# A nanobody against a Vibrio DUF1330 protein

A histidine, with a ring that can both stack and form hydrogen bonds, sits among greasy and charged side chains on a helical surface of a DUF1330 domain-containing protein from Vibrio. That surface was the site for a 119-residue nanobody.

Target sequence: MYLFCRQSVQDYQVWQDFFRVSTVVYEEAGLILKNVWKGESNNVFIIFKVENVKVAKAFIKSPATEKHREKAGVLTNEMHFMEEI

Starting nanobody: QVQLAETGGGLVQPGGARTLSCAASESVTKFFVTGWYRQAPGKPRELVAEIYIDGLLKYGDSLKGRFTISRDNAANTVNLQMNNLAPEDTALYYCNAQRYPRGAWYDYWGQGTQVTVSS

Co-folded model of the target and the binder:
């Protein structure tokens, strides 16, 4: 099980600083970083391996997590849970 | 249950300095973010400063570089150095900390310490 995220961000450097400190939080939520890409027009693309779906889904939906995304300057957040075929 | 205790408040003359200290009942290295907030009478609570687990610092917009947050792991405190204090800085100052065990967010507040800046 994997989680794909596409985010548009207000400022890439601000986003990168918050993403760096948040890695330990993602791991506690069962989200193991696999890849991150800087796209065009302040888009970022992220793949996590999902080790605990129940914990990861609760973490993603939590108001506190949404507030932290806003602090990082995330303007839009598109997420897809995926299986390898 | 995490307990937070603020110290260092009191009466200060304009232009003075003061250090607030937040002592925690658990290691301050376990907090994702620790911050200082303030609330003046009749005003909403506002961010003063935050320090993140990796050392990233964030300050509220109204500070104008006069305040510095730091973490002292040996003393197990998070400190706010305030310089060039003005009457506008008069407020109740609160310590806040957040933990994230197993992806669940926990939010803790101290009781607050009063800082009063008067002529």
């Amino acid at each position: 099980m994997y989680l794909f995220c596409r985010q548009s961000v207000q400022d890439y450097q601000v986003w990168q600083d918050f993403f760096r400190v948040s890695t330990v939080v993602y791991e506690e939520a069962g989200l193991i970083l696999k890849n991150v890409w800087k796209g065009e027009s302040n888009n970022v693309f992220i793949i996590f391996k999902v080790e605990n779906v129940k914990v990861a889904k609760a973490f993603i939906k939590s108001p506190a997590t949404e507030k932290h995304r806003e602090k990082a300057g995330v303007l839009t957040n598109e997420m897809h849970f995926m299986e390898e075929i | 249950q995490v307990q937070l205790a603020e110290t260092g408040g009191g009466l200060v003359q304009p232009g003075g300095a003061r250090t607030l200290s937040c002592a925690a009942s658990e290691s301050v290295t376990k907090f994702f973010v620790t911050g200082w907030y303030r609330q003046a009478p009749g005003k909403p609570r506002e961010l003063v400063a935050e320090i993140y687990i990796d050392g990233l610092l964030k300050y509220g917009d109204s500070l104008k570089g006069r305040f510095t947050i730091s973490r002292d792991n040996a003393a197990n405190t998070v400190n706010l150095q305030m310089n060039n204090l003005a009457p506008e800085d008069t407020a109740l100052y609160y310590c806040n900390a957040q933990r994230y065990p197993r992806g669940a967010w926990y939010d803790y507040w101290g009781q607050g310490t009063q800082v009063t800046v008067s002529s």

All structures and binding outcomes here were computed, and none was measured. Numbering is sequential along each chain and follows no antibody scheme.

The histidine, H68, met the nanobody's F32 from CDR1 and its Q98 and W105 from CDR3. CDR2 lay against the target's D17, F18 and V21 and formed salt bridges with R20 and K71, while CDR3 reached across V25 to E28, F59 and T65. Each mutant was made from the best design so far, the incumbent, and compared with it.

## 1. Y52R + Q98Y

The nanobody's Y52, in CDR2, rested on the target's F18 and V21 and hydrogen-bonded to K71; its Q98 hydrogen-bonded to H68. The mutant scored far below the incumbent and had no reliable pose. Arginine may have been repelled by K71, or tyrosine crowded by H68.

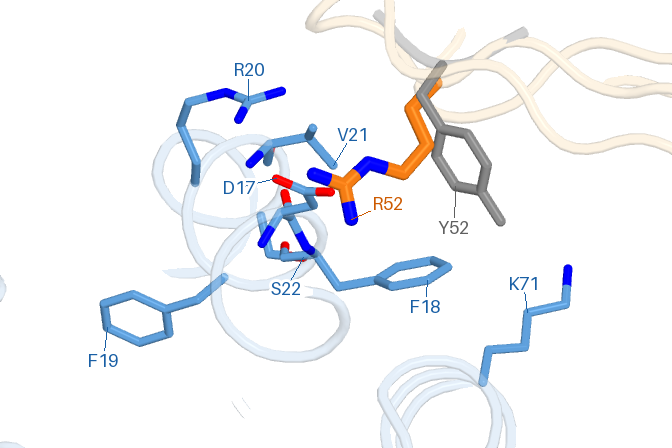
Y52R near target F18, V21 and K71, with the mutant laid onto the earlier pose (old side chain gray, new orange, target residues blue). Each close-up shows one of several predicted models, with close polar atoms joined by dashes; only those that persist from model to model count as bonds in the text.

## 2. F32L + Y52N + Y100W

These nanobody aromatics covered the target's valines: F32 touched V21, V25 and H68, Y52 touched F18 and V21, and Y100 lay on V24, V25 and E28. Predicted affinity decreased sharply, and the complex could not be placed with confidence. Removing two rings from around V21 plausibly cost hydrophobic burial.

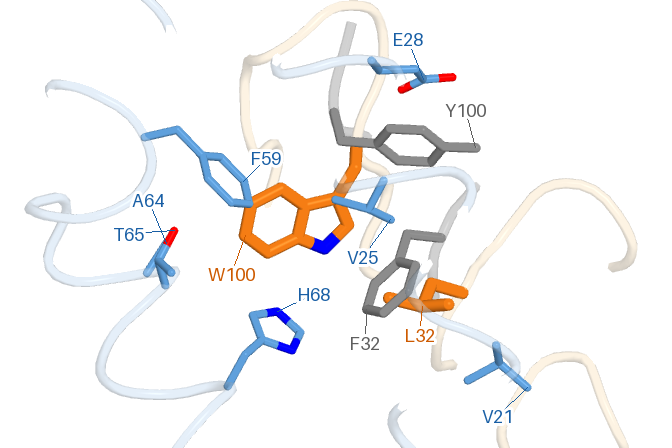
Y100W and F32L beside target V21, V25, F59 and H68.

## 3. I53P + K58Y + D107E

In CDR2, I53 grazed the target's V21 and V24, and K58 leaned on F18; D107 in CDR3 had no lasting contact. This mutant was predicted to bind far better and became the incumbent.

Y58 packed against both F18 and K71, while P53 and E107 stayed clear of the target. The nanobody's L56 also reached F18, although Y52 lost its bond to K71 and D54 its packing on V21. Tyrosine was the likeliest contributor, offering F18 an aromatic partner and removing a positive charge near K71, but it was not tested alone.

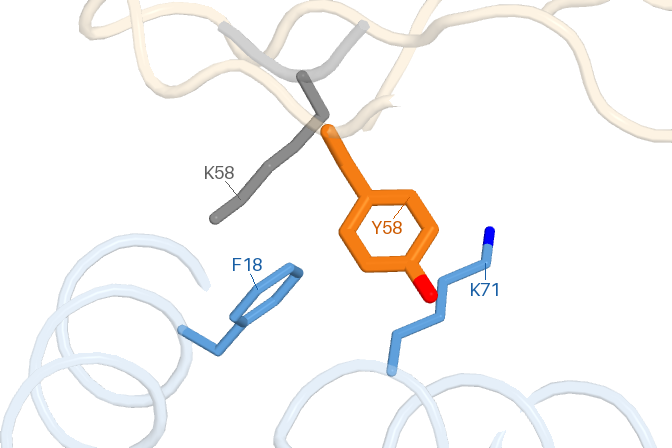
K58Y beside target F18 and K71.

## 4. D54N

The nanobody's D54 formed a salt bridge with the target's R20. With asparagine there, the modelled interaction was essentially unchanged, and the incumbent stayed. N54 packed on V21 instead, which may have offset the lost ion pair; salt bridges exposed to water often contribute little.

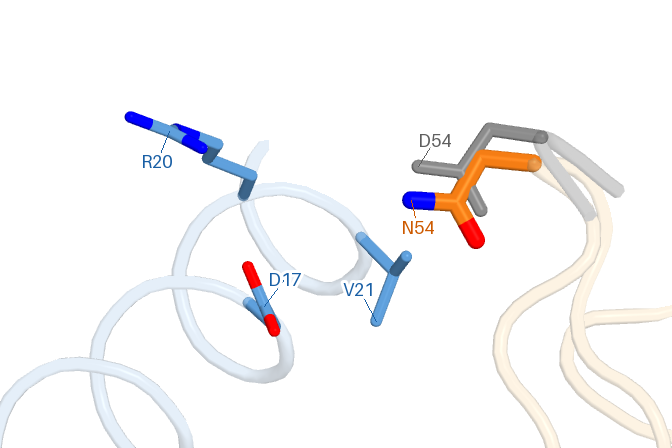
D54N near target D17, R20 and V21.

## 5. F32Y + L57T + A104P

F32 nestled among the target's V21, S22, V25 and H68, whereas the nanobody's L57 and A104 made no persistent contact. The modelled interaction got much weaker. Y32 kept V25 and hydrogen-bonded to H68 but left V21 and S22. Its hydroxyl may have pushed the ring out of a snug seat, though the other changes could have distorted their loops.

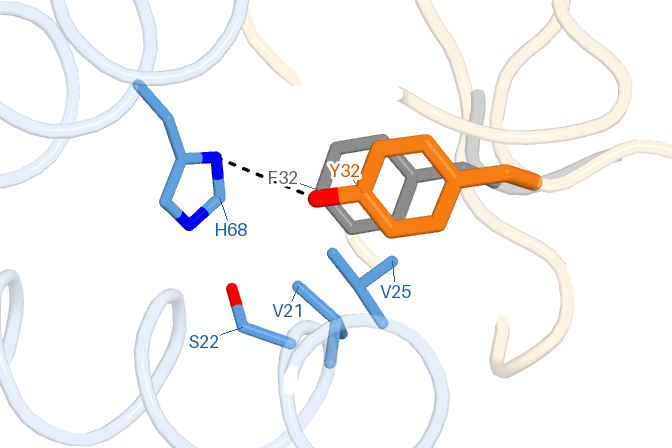
F32Y among target V21, S22, V25 and H68.

## 6. P53I + D54N

The nanobody's P53 stood off the target, and D54 paired with R20. Predicted affinity increased, and both changes were carried forward. The restored I53 brushed V21 and N54 packed on it, while L56 let go of it. Since D54N alone had made no difference, the gain probably came from isoleucine or from the pairing, perhaps by freeing the CDR2 backbone from proline's constraint.

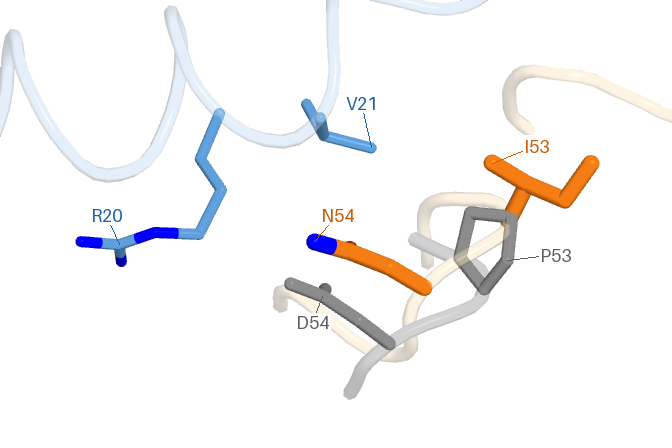
D54N and P53I near target R20 and V21.

## 7. Y52T + G103I

Y52 lay over the target's F18 and V21, and G103 in CDR3 shared a backbone-to-backbone hydrogen bond with E28. The mutant was predicted to bind far worse, with no trustworthy pose. Threonine cannot cover what a ring covers, and a branched side chain may not fit where glycine approached the helix.

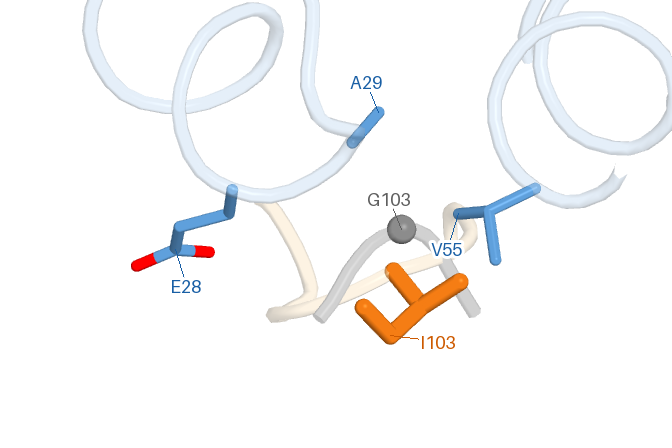
G103I near target E28, A29 and V55.

## 8. Y100W

The nanobody's Y100 now sat on the target's V25 and F59. The mutant scored about level with the incumbent and was not adopted. W100 kept those contacts and added A64, but Q98 lost its hydrogen bond to H68. The patch apparently had room for a larger ring, without net benefit.

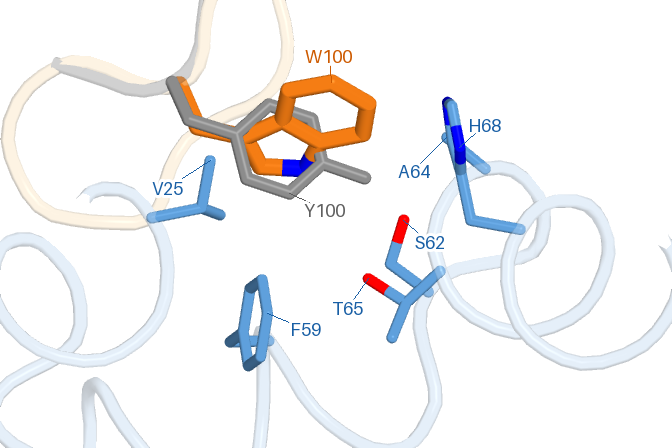
Y100W beside target V25, F59, A64 and H68.

## 9. E50Q + Y52N + Y58F

In CDR2, E50 formed a salt bridge with the target's K71, Y52 touched F18 and V21, and Y58 touched F18 and K71. Predicted affinity decreased steeply, and no dependable pose emerged. Losing a charge, a ring and a hydroxyl together probably undermined the grip around F18 and K71.

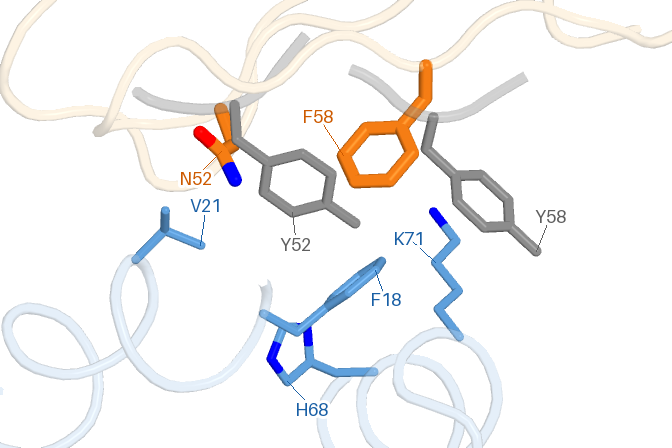
Y52N and Y58F near target F18, V21, H68 and K71.

## 10. N54W

The nanobody's N54 packed on the target's V21. With tryptophan in its place, the modelled interaction became far weaker. W54 only skimmed V21, and over in CDR3, G103 lost its backbone bond to E28. A position that had accepted aspartate and asparagine seemed unable to take so much bulk without shifting the nanobody.

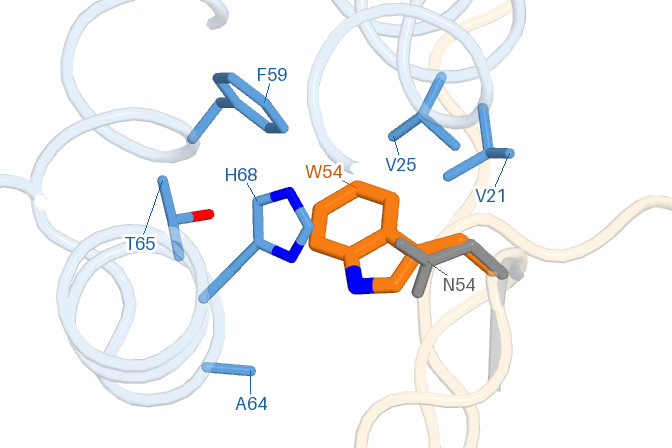
N54W with target V21, V25, F59 and H68, the old binder laid onto the new pose.

## 11. Y52F + Q98S + Y100M

Y52 contacted the target's F18 and V21, Q98 bonded to H68, and Y100 covered V25 and F59. This combination scored far below the incumbent, its pose uncertain. Keeping a ring at 52 was not enough here; the missing hydroxyl, serine's short reach or methionine's flexibility could each have mattered.

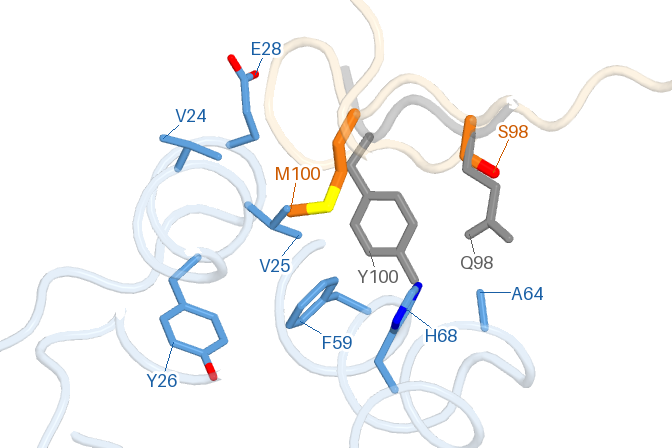
Y100M and Q98S near target V25, F59 and H68, with the mutant laid onto the earlier pose.

## 12. L56V

L56 in CDR2 lay against the target's D17 and F18. The valine mutant was predicted to bind much worse. V56 hardly reached D17 and missed F18, and the nanobody's F32 slipped off S22. Both side chains are hydrophobic, so leucine's extra length was probably what counted.

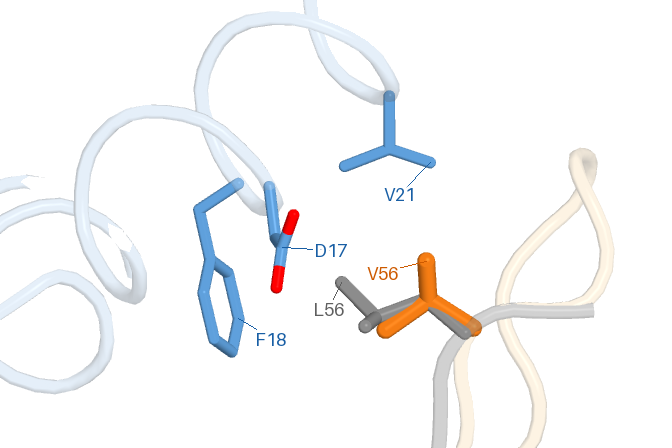
L56V beside target D17, F18 and V21.

## 13. P101A

P101 in CDR3 made only glancing contact with the target's E28. Predicted affinity increased, and this mutant took over as incumbent. A101 touched E28 just as lightly, but the neighbouring Y100 gained A29, while G103 gave up its backbone bond to E28. Removing proline may have let the loop settle, improving the fit indirectly.

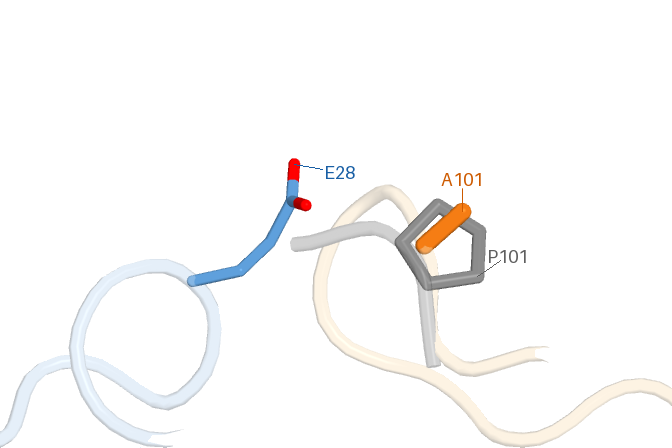
P101A beside target E28.

## 14. Y52V + N54D + Y58H

The nanobody's Y52 now packed on F18, V21 and H68 and hydrogen-bonded to that histidine. N54 touched the target's V21, and Y58 its F18 and K71. The modelled interaction got far weaker, leaving no credible pose. Aspartate had been tolerated at 54, so suspicion fell mainly on shrinking both tyrosines around F18.

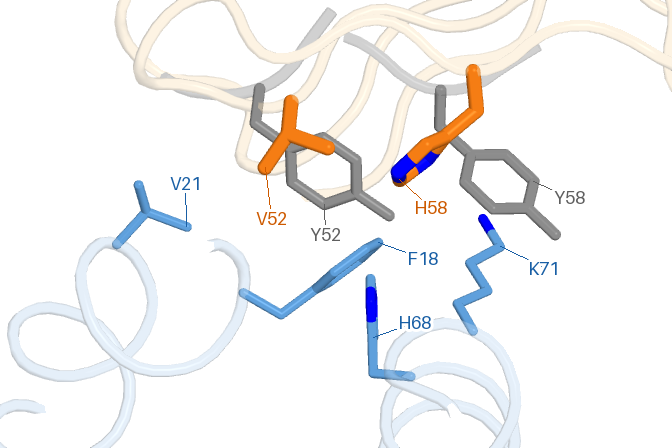
Y52V and Y58H near target F18, V21, H68 and K71.

## 15. Y52D + Y58L + Y100F

Y52 spanned the target's F18, V21 and H68, Y58 adjoined F18 and K71, and Y100 lay across V25, E28, A29 and F59. The mutant scored far below the incumbent and could not be positioned reliably. A carboxylate against F18 and V21 would be costly to bury, though the other changes may have shared the blame.

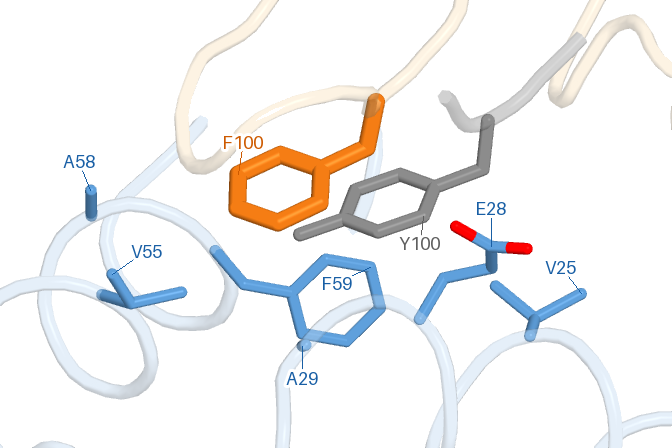
Y100F near target V25, E28, A29 and F59.

## 16. F32L + Y52H

The nanobody's F32 contacted V21, S22, V24, V25 and H68, sharing V21 and H68 with Y52, which also reached F18. Predicted affinity decreased greatly, and the pose was unresolved. Leucine and histidine preserve some of the original chemistry, but together they probably left the centre of the site underfilled.

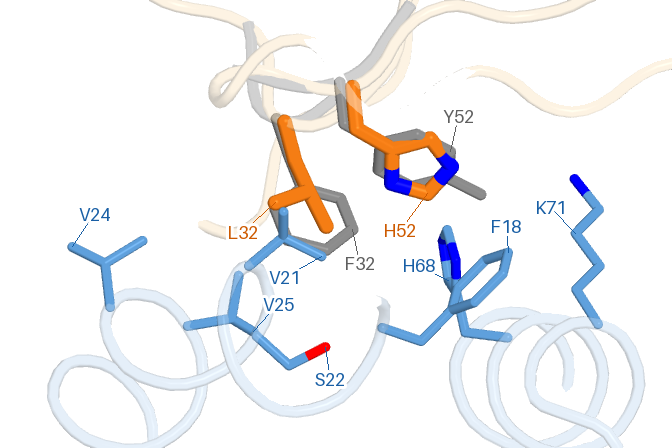
F32L and Y52H near target F18, V21, V25 and H68.

## 17. N54D + Q98R

N54 rested on the target's V21, and Q98 hydrogen-bonded to H68. The pair was predicted to bind far worse. D54 kept V21 and now packed on and bonded to H68, while R98 found no stable partner and the nanobody's W105 lost H68. Mutant 8 had shed the Q98 bond without penalty, so the wider rearrangement, perhaps forced by arginine, was the likelier cause.

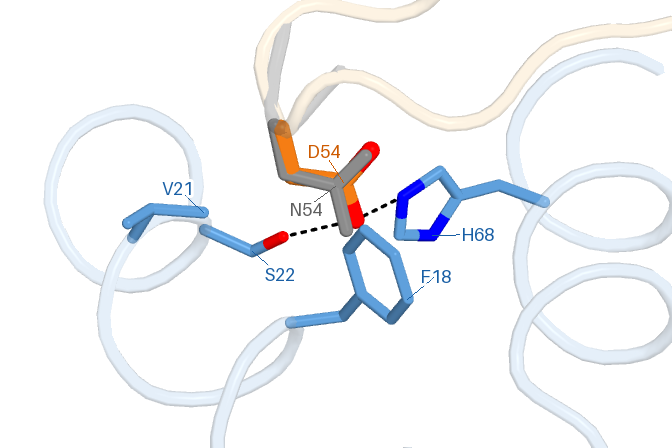
N54D near target F18, V21, S22 and H68, with the old binder laid onto the new pose.

## 18. E50G + Y100I + G103P

E50 paired with the target's K71, Y100 covered V25, E28, A29 and F59, and G103 just brushed E28 and V55. The modelled interaction became much weaker, with no convincing pose. The lost salt bridge, the missing ring and a stiffened CDR3 were all plausible causes.

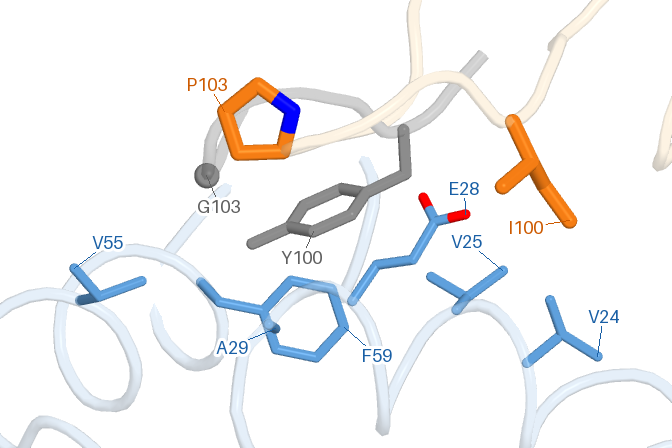
Y100I and G103P near target V25, E28, V55 and F59.

## The resulting design

Mutant 13 was the best overall. It carried D54N + K58Y + P101A + D107E, had a confidently modelled interface, and was predicted to bind far better than the starting nanobody.

Final sequence: QVQLAETGGGLVQPGGARTLSCAASESVTKFFVTGWYRQAPGKPRELVAEIYINGLLYYGDSLKGRFTISRDNAANTVNLQMNNLAPEDTALYYCNAQRYARGAWYEYWGQGTQVTVSS

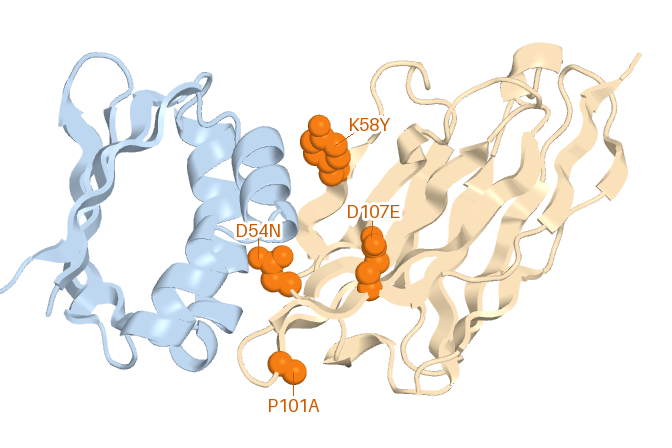
The whole final complex, target pale blue and nanobody pale orange, with side chains that differ from the start as orange spheres.

## What the target wants

The predictions favored aromatic cover for the target's hydrophobic surface. The nanobody's F32 and Y52 enclosed V21 and H68, Y58 covered F18 and K71, and tyrosine or tryptophan at 100 covered V25 and F59. W105, never varied, lay on F59, A64 and H68 and bonded to T65. Around these rings, the best design placed E50 against K71, Q98 against H68 and the R102 backbone against E28; the salt bridge to R20 appeared dispensable.

Single changes gave the clearest guidance, favoring leucine's reach at 56, a small polar residue at 54, and alanine over proline at 101. Isoleucine was preferred to proline at 53, at least alongside N54.

The predictions argued against bulk at 54 and a shorter side chain at 56. Every mutant that replaced F32, E50, Y52, Q98 or G103 also scored far below its incumbent, so these are best preserved, although each was altered only alongside other changes and its own contribution remains uncertain.